# Fitting a nanobody to a Thermus GAF domain protein

A proline sits on a helix at the heart of this site, with leucines and an alanine beside it and several glutamates around the edge. The target is a GAF domain-containing protein from Thermus, and the binder is a nanobody of 112 residues. All structures and binding effects here are computed rather than measured, and may be mistaken.

Target sequence: MGSPPGTHLPQALLPLLRQGLTGLPKALEGVAQALEAHRAYLFRLEERQGTWYTSQLAEWAGEGVSPQIQNPALQDLPMEEAGYGRWLRRFLANQSVGGPVAAFPQEEQPLLLAQEIQSLLVVPIFVEGRLWGFLGVDDCLRERQFTQEEEALLRLLAEALAQTLELWERARWLGF

Starting nanobody: EVQLVESGGGLVQAGGSLRLSCVASGITLGNGLMAWYRQPPGNERDWVATILNTYTYYADSVKGRFTVSRDNAKNTLYLQMNSLEPEDTATYYCWDNRNKIWGQGTLVTVSS

Numbering runs sequentially along each chain and follows no antibody scheme. In the starting model, the binder's CDR1 loop rests on that proline, target Pro110. CDR2 reaches the target loop around Asn71, while CDR3 faces target Glu81 and Glu107. Every swap is made in the binder, and each round is compared with the current lead, the best design so far.

## Round 1: Tyr55Lys+Tyr57Gly

Problem: Is the predicted effect of Tyr55Lys+Tyr57Gly on affinity positive, negative, or null?

Solution: Strongly negative. In CDR2, Tyr55 lies against target Pro72, while Tyr57 hydrogen-bonds to target Asn71 and touches Ala114. With both rings gone, the nanobody cannot be placed reliably. Lost aromatic packing is a plausible cause, but the two swaps cannot be judged separately.

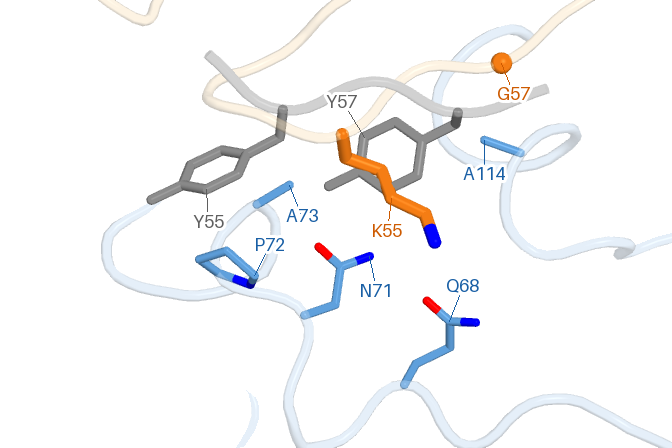
Tyr55Lys+Tyr57Gly, with old side chains in gray, new ones in orange, and target residues including Asn71, Pro72 and Ala114 in blue. These views use one predicted model apiece and draw its polar contacts as dashes; only those that persist from model to model count as bonds in the text.

## Round 2: Leu52Ile

Problem: How does Leu52Ile change binding to the target?

Solution: It sharply erodes predicted binding. Leu52 of CDR2 touches target Ala73, and the isoleucine variant has no dependable bound arrangement. Isoleucine branches closer to the backbone, which may fit poorly among this design's neighboring side chains.

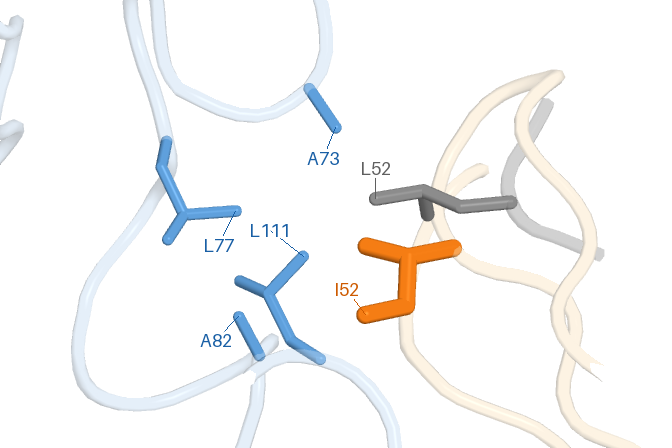
Leu52Ile with target Ala73, Leu77, Ala82 and Leu111.

## Round 3: Ala35Ser+Asn97Asp

Problem: Is the Ala35Ser+Asn97Asp variant a stronger binder?

Solution: No, it is predicted to be much weaker, and its placement is uncertain. Ala35 of CDR1 sits against target Pro110, and Asn97 of CDR3 hydrogen-bonds to the backbone of target Ala82 and Glu107. Serine adds polarity to a nonpolar contact, while aspartate trades a hydrogen-bond donor for a negative charge near glutamates. Either could be responsible.

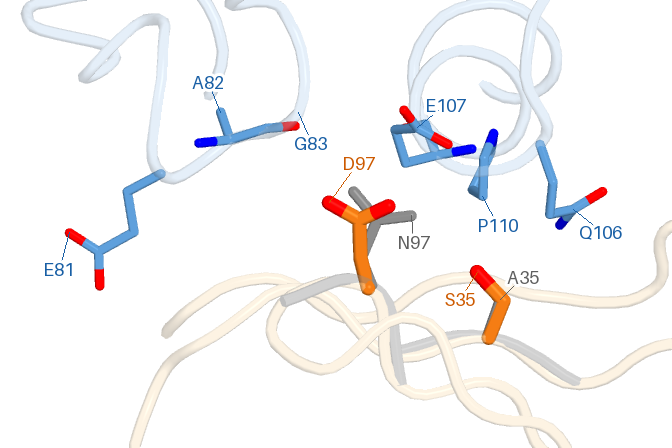
Ala35Ser+Asn97Asp laid onto the earlier design's pose, with target Glu81, Ala82, Glu107 and Pro110.

## Round 4: Tyr57Gly+Lys100Glu

Problem: Can you tell me whether Tyr57Gly+Lys100Glu improves or worsens binding?

Solution: It greatly worsens modelled binding, and no convincing complex emerges. Glycine removes the ring that meets target Asn71 and Ala114. In CDR3, Lys100 forms a salt bridge with target Glu107, so glutamate there probably turns attraction into repulsion, though this round isolates neither swap.

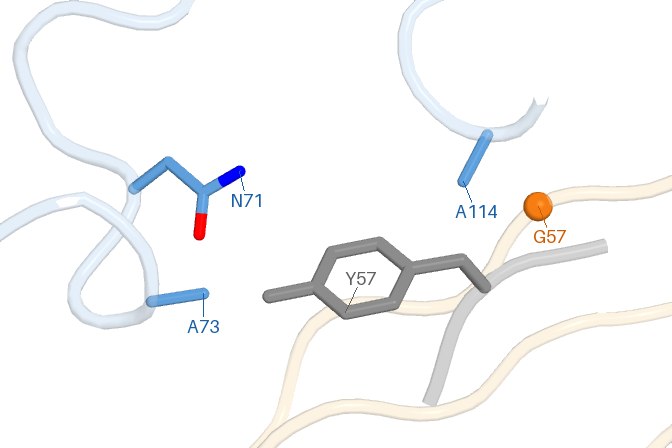
The Tyr57Gly swap with target Asn71, Ala73 and Ala114.

## Round 5: Asn53Arg

Problem: Is the expected effect of Asn53Arg on affinity positive, negative, or null?

Solution: Strongly positive. Asn53 in CDR2 has no lasting contact with the target, whereas arginine hydrogen-bonds to the backbone of target Pro72. Its long side chain, tipped with donors, seems to reach a carbonyl that asparagine cannot. This variant becomes the current lead.

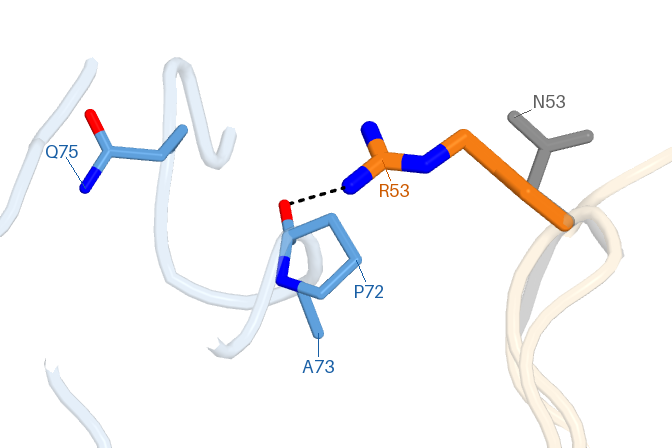
Asn53Arg with target Pro72, Ala73 and Gln75.

## Round 6: Leu33Ile+Asn97Leu

Problem: Briefly, what does Leu33Ile+Asn97Leu do to binding?

Solution: It severely erodes predicted binding, leaving the nanobody's position in doubt. Isoleucine reshapes a CDR1 side chain that rests on target Pro110. Leucine at binder position 97 cannot make asparagine's hydrogen bonds to the backbone of target Ala82 and Glu107. Both changes may contribute.

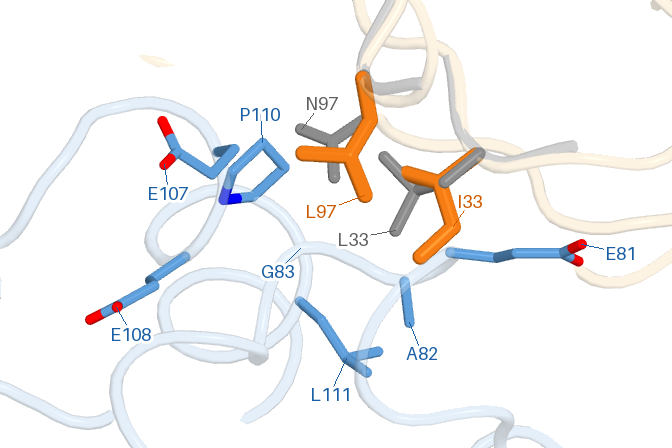
Leu33Ile+Asn97Leu overlaid on the earlier design's pose, with target Ala82, Glu107, Pro110 and Leu111.

## Round 7: Arg98Ser

Problem: Does Arg98Ser make a stronger binder?

Solution: No, a far weaker one is predicted. In the current lead, Arg98 of CDR3 only grazes target Glu81, as does serine, so local contacts explain little. Elsewhere, binder Leu52 loses its packing against target Ala73, and binder Lys63 loses its salt bridge to target Glu116. Removing a positive charge near an acidic surface may unsettle the wider fit.

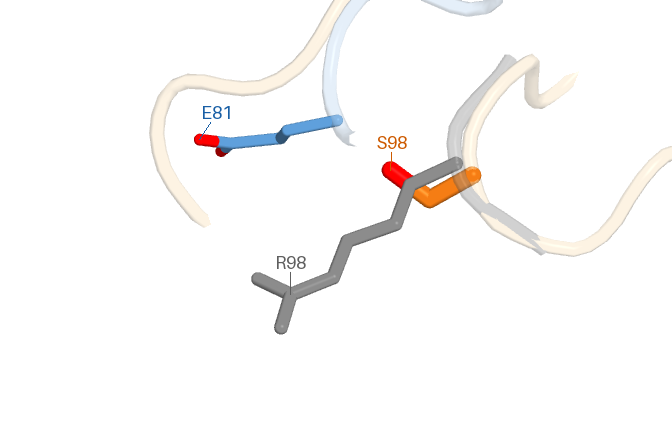
Arg98Ser with target Glu81.

## Round 8: Thr50Val

Problem: Does Thr50Val improve or worsen binding to the target?

Solution: It worsens computed binding by a wide margin. Thr50 in CDR2 hydrogen-bonds to the backbone of target Pro110, and the variant cannot be positioned with confidence. Valine has nearly threonine's shape but no hydroxyl, which suggests that the hydrogen bond matters.

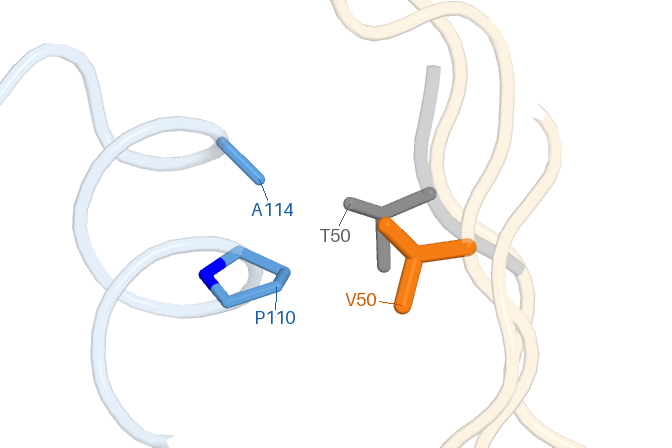
Thr50Val with target Pro110 and Ala114.

## Round 9: Thr50Trp

Problem: Is the modelled effect of Thr50Trp on affinity positive, negative, or null?

Solution: Strongly negative, again without a trustworthy complex. Tryptophan gives up the same hydroxyl, and its large ring probably crowds the target helix near Pro110 and Ala114.

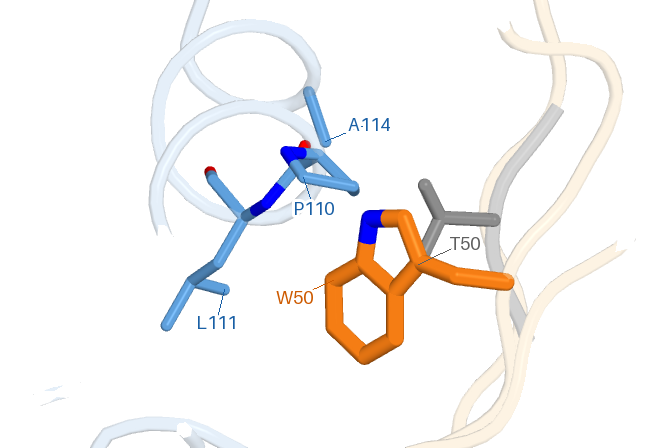
Thr50Trp with target Pro110, Leu111 and Ala114.

## Round 10: Leu33Met+Thr50Glu

Problem: In short, how does Leu33Met+Thr50Glu change binding?

Solution: It badly erodes expected binding, and the bound geometry is unresolved. Both original residues meet target Pro110. Methionine is more flexible than leucine, and a charged glutamate cannot donate threonine's hydrogen bond. The latter fits the other results at binder position 50, although methionine may share the blame.

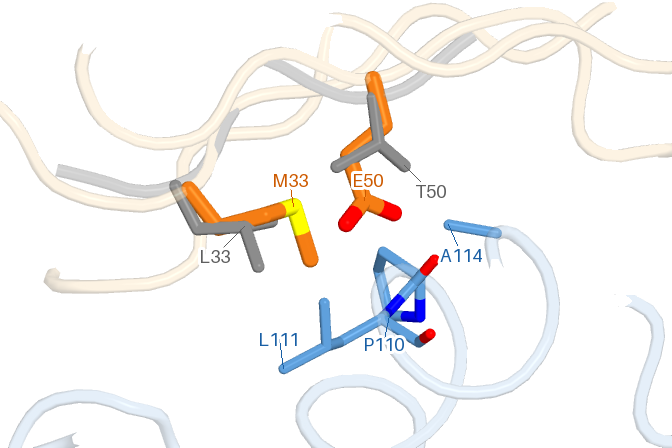
Leu33Met+Thr50Glu laid onto the earlier design's pose, with target Pro110, Leu111 and Ala114.

## Round 11: Thr54Gly

Problem: Is the Thr54Gly variant a stronger binder?

Solution: Yes, it is predicted to be stronger. The contacts do not explain why: neither residue steadily touches the target, and the salt bridge from binder Lys63 to target Glu116 disappears. Glycine may let CDR2 turn more comfortably beside Arg53. The current lead now carries Asn53Arg+Thr54Gly.

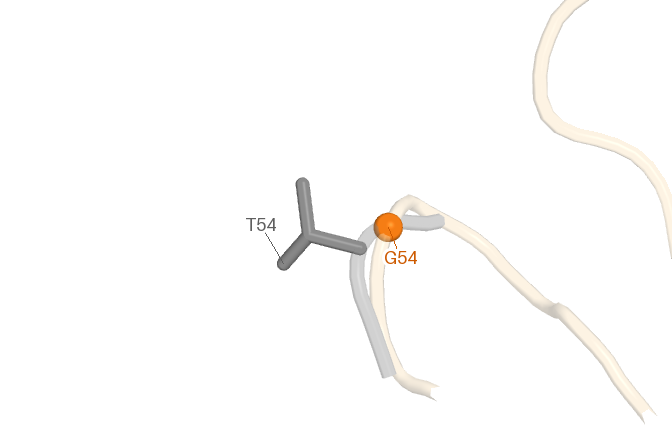
Thr54Gly, with no target residue close enough to be drawn.

## Round 12: Thr28Ile+Lys100Gln

Problem: Can you tell whether Thr28Ile+Lys100Gln improves or worsens binding?

Solution: It greatly worsens predicted binding. Position 28 in CDR1 makes no stable target contact before or after. Binder Gln100 still lies against target Glu107 but cannot form lysine's salt bridge, and binder Arg53 loses its hydrogen bond to the backbone of target Pro72. This pair alone cannot show which swap is costly.

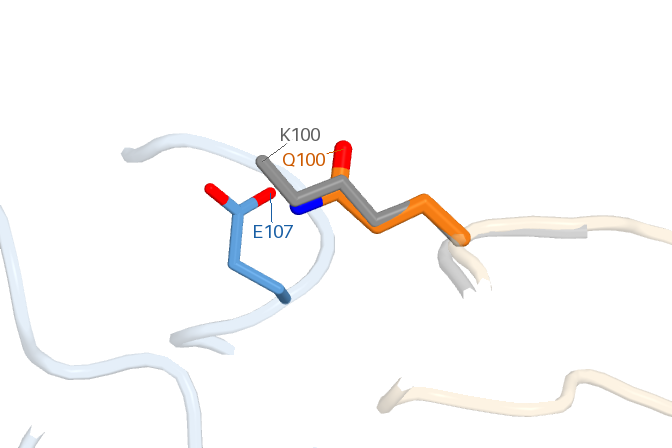
The Lys100Gln swap with target Glu107.

## Round 13: Lys100Gln

Problem: Is the computed effect of Lys100Gln alone on affinity positive, negative, or null?

Solution: Strongly negative. Glutamine keeps the packing against target Glu107 and loses the salt bridge. This swap is enough for a large drop without Thr28Ile, so lysine's charge appears to be what counts.

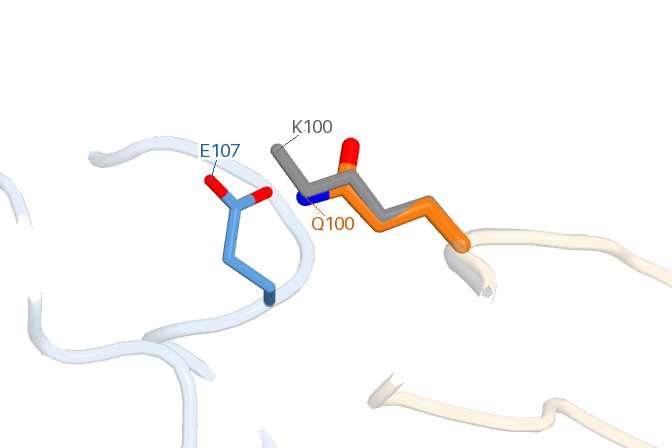
Lys100Gln beside target Glu107.

## Round 14: Thr56Ser

Problem: How does Thr56Ser affect binding?

Solution: It leaves predicted binding about as it is. Neither side chain at this CDR2 position holds on to the target. Binder Lys63 regains its salt bridge with target Glu116 to no evident benefit, and the swap is not kept.

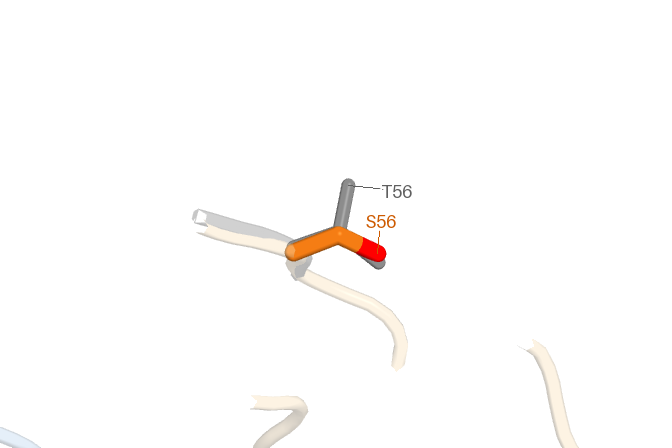
Thr56Ser, with no target residue near enough to show.

## Round 15: Leu29Phe

Problem: Is the Leu29Phe variant a stronger binder?

Solution: No, it is expected to bind about as well. Position 29 in CDR1 forms no persistent target contact as leucine or phenylalanine, so the ring apparently adds nothing to the interface. The current lead keeps leucine.

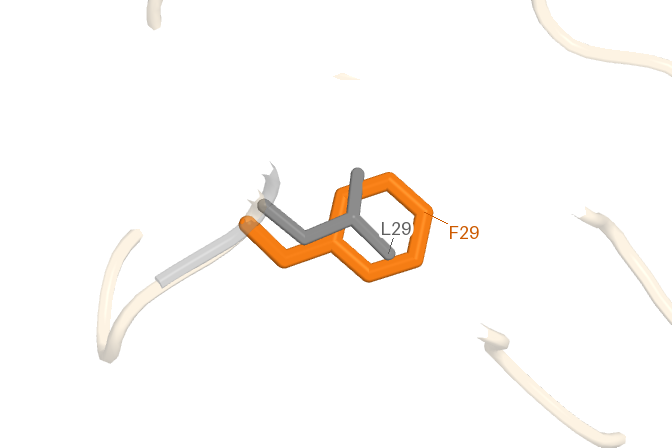
Leu29Phe, with no target residue within drawing range.

## Round 16: Arg53Gly

Problem: Does Arg53Gly improve or worsen binding to the target?

Solution: It sharply worsens modelled binding. In the current lead, Arg53 hydrogen-bonds to the backbone of target Pro72, Ala73, Gln75 and Asp76, and glycine keeps none of this. New packing between binder Arg98 and target Glu81 does not compensate, which supports the view of Arg53 as an anchor.

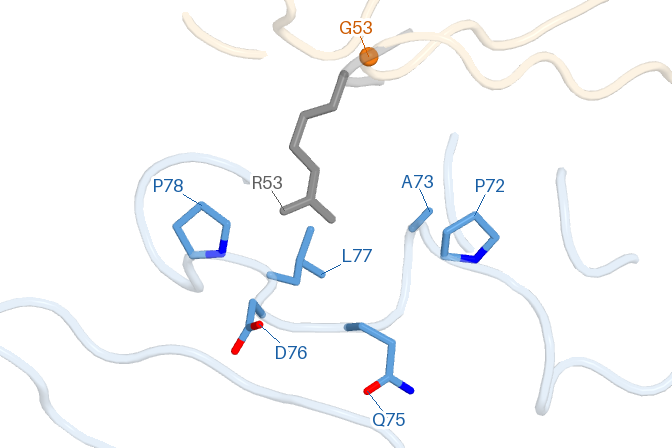
Arg53Gly with the target loop, including Pro72, Ala73, Gln75 and Asp76.

## Round 17: Leu52Ile+Tyr57Gly

Problem: Is the predicted effect of Leu52Ile+Tyr57Gly on affinity positive, negative, or null?

Solution: Positive, and both swaps join the current lead. Binder Leu52 only brushes target Ala73, Leu77 and Leu111, whereas Ile52 settles against Ala73. Binder Gly57 gives up tyrosine's hydrogen bonds to target Asn71 and the Ala73 backbone, and hardly reaches Ala114. However, binder Tyr55 leaves target Pro72 to lie against Asn71 and hydrogen-bond to the Ala114 backbone, and binder Thr50 gains contact with target Ala114.

Leu52Ile fares badly alone in round 2, as does Tyr57Gly with other partners in rounds 1 and 4. Removing the ring may make room for Ile52 and Tyr55 to repack, but Arg53 and Gly54 are also present now and may enable the change.

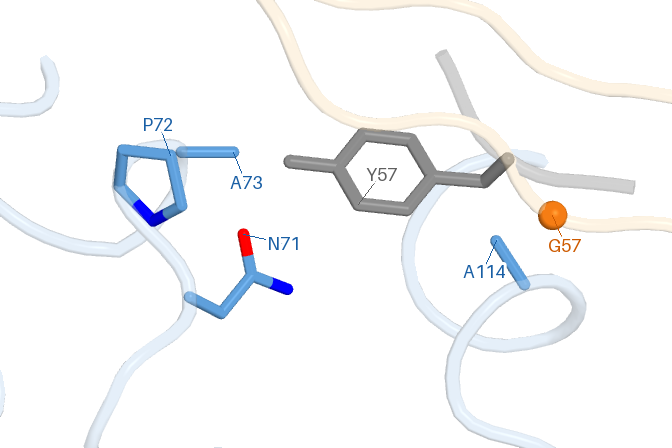
The Tyr57Gly swap with target Asn71, Pro72, Ala73 and Ala114.

## Leu52Ile+Asn53Arg+Thr54Gly+Tyr57Gly

The best design overall carries these four swaps, all in CDR2. It is predicted to bind far better than the starting nanobody, and its interface is modelled with confidence.

Final nanobody: EVQLVESGGGLVQAGGSLRLSCVASGITLGNGLMAWYRQPPGNERDWVATIIRGYTGYADSVKGRFTVSRDNAKNTLYLQMNSLEPEDTATYYCWDNRNKIWGQGTLVTVSS

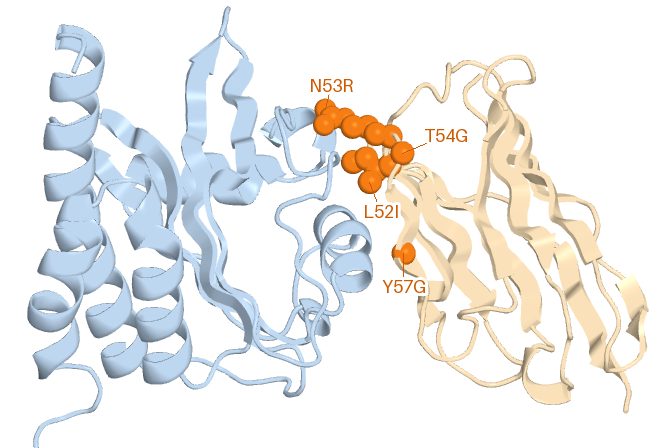
The whole final complex, with the target in pale blue, the binder in pale orange, and side chains that differ from the start as orange spheres.

## What does this target want from a binder?

The predictions favor nonpolar cover for the target helix: binder Leu33 and Ala35 over Pro110, and binder Trp47 over Leu113 and Ala114. Binder Tyr37, Trp95 and Trp102 surround target Gln106. None of these positions is changed on its own, so their support is mainly structural.

They also favor hydrogen bonds to the target's backbone. That means a small hydroxyl-bearing threonine at binder position 50 for target Pro110, a long arginine at 53 for the target loop from Pro72 to Asp76, and probably asparagine at 97 for target Ala82 and Glu107. The acidic edge suits positive side chains, with binder Lys100 facing Glu107 and binder Arg98 facing Glu81. The bridge from binder Lys63 to target Glu116 seems less important, since it comes and goes without tracking the outcomes.

Within CDR2, the models prefer glycine at 54 and, in that setting, Ile52 together with Gly57, leaving Tyr55 to supply the aromatic contact. They argue against valine or bulky residues at binder position 50, removing the positive side chains at 53, 98 or 100, and assuming that a swap behaves the same once its neighbors change.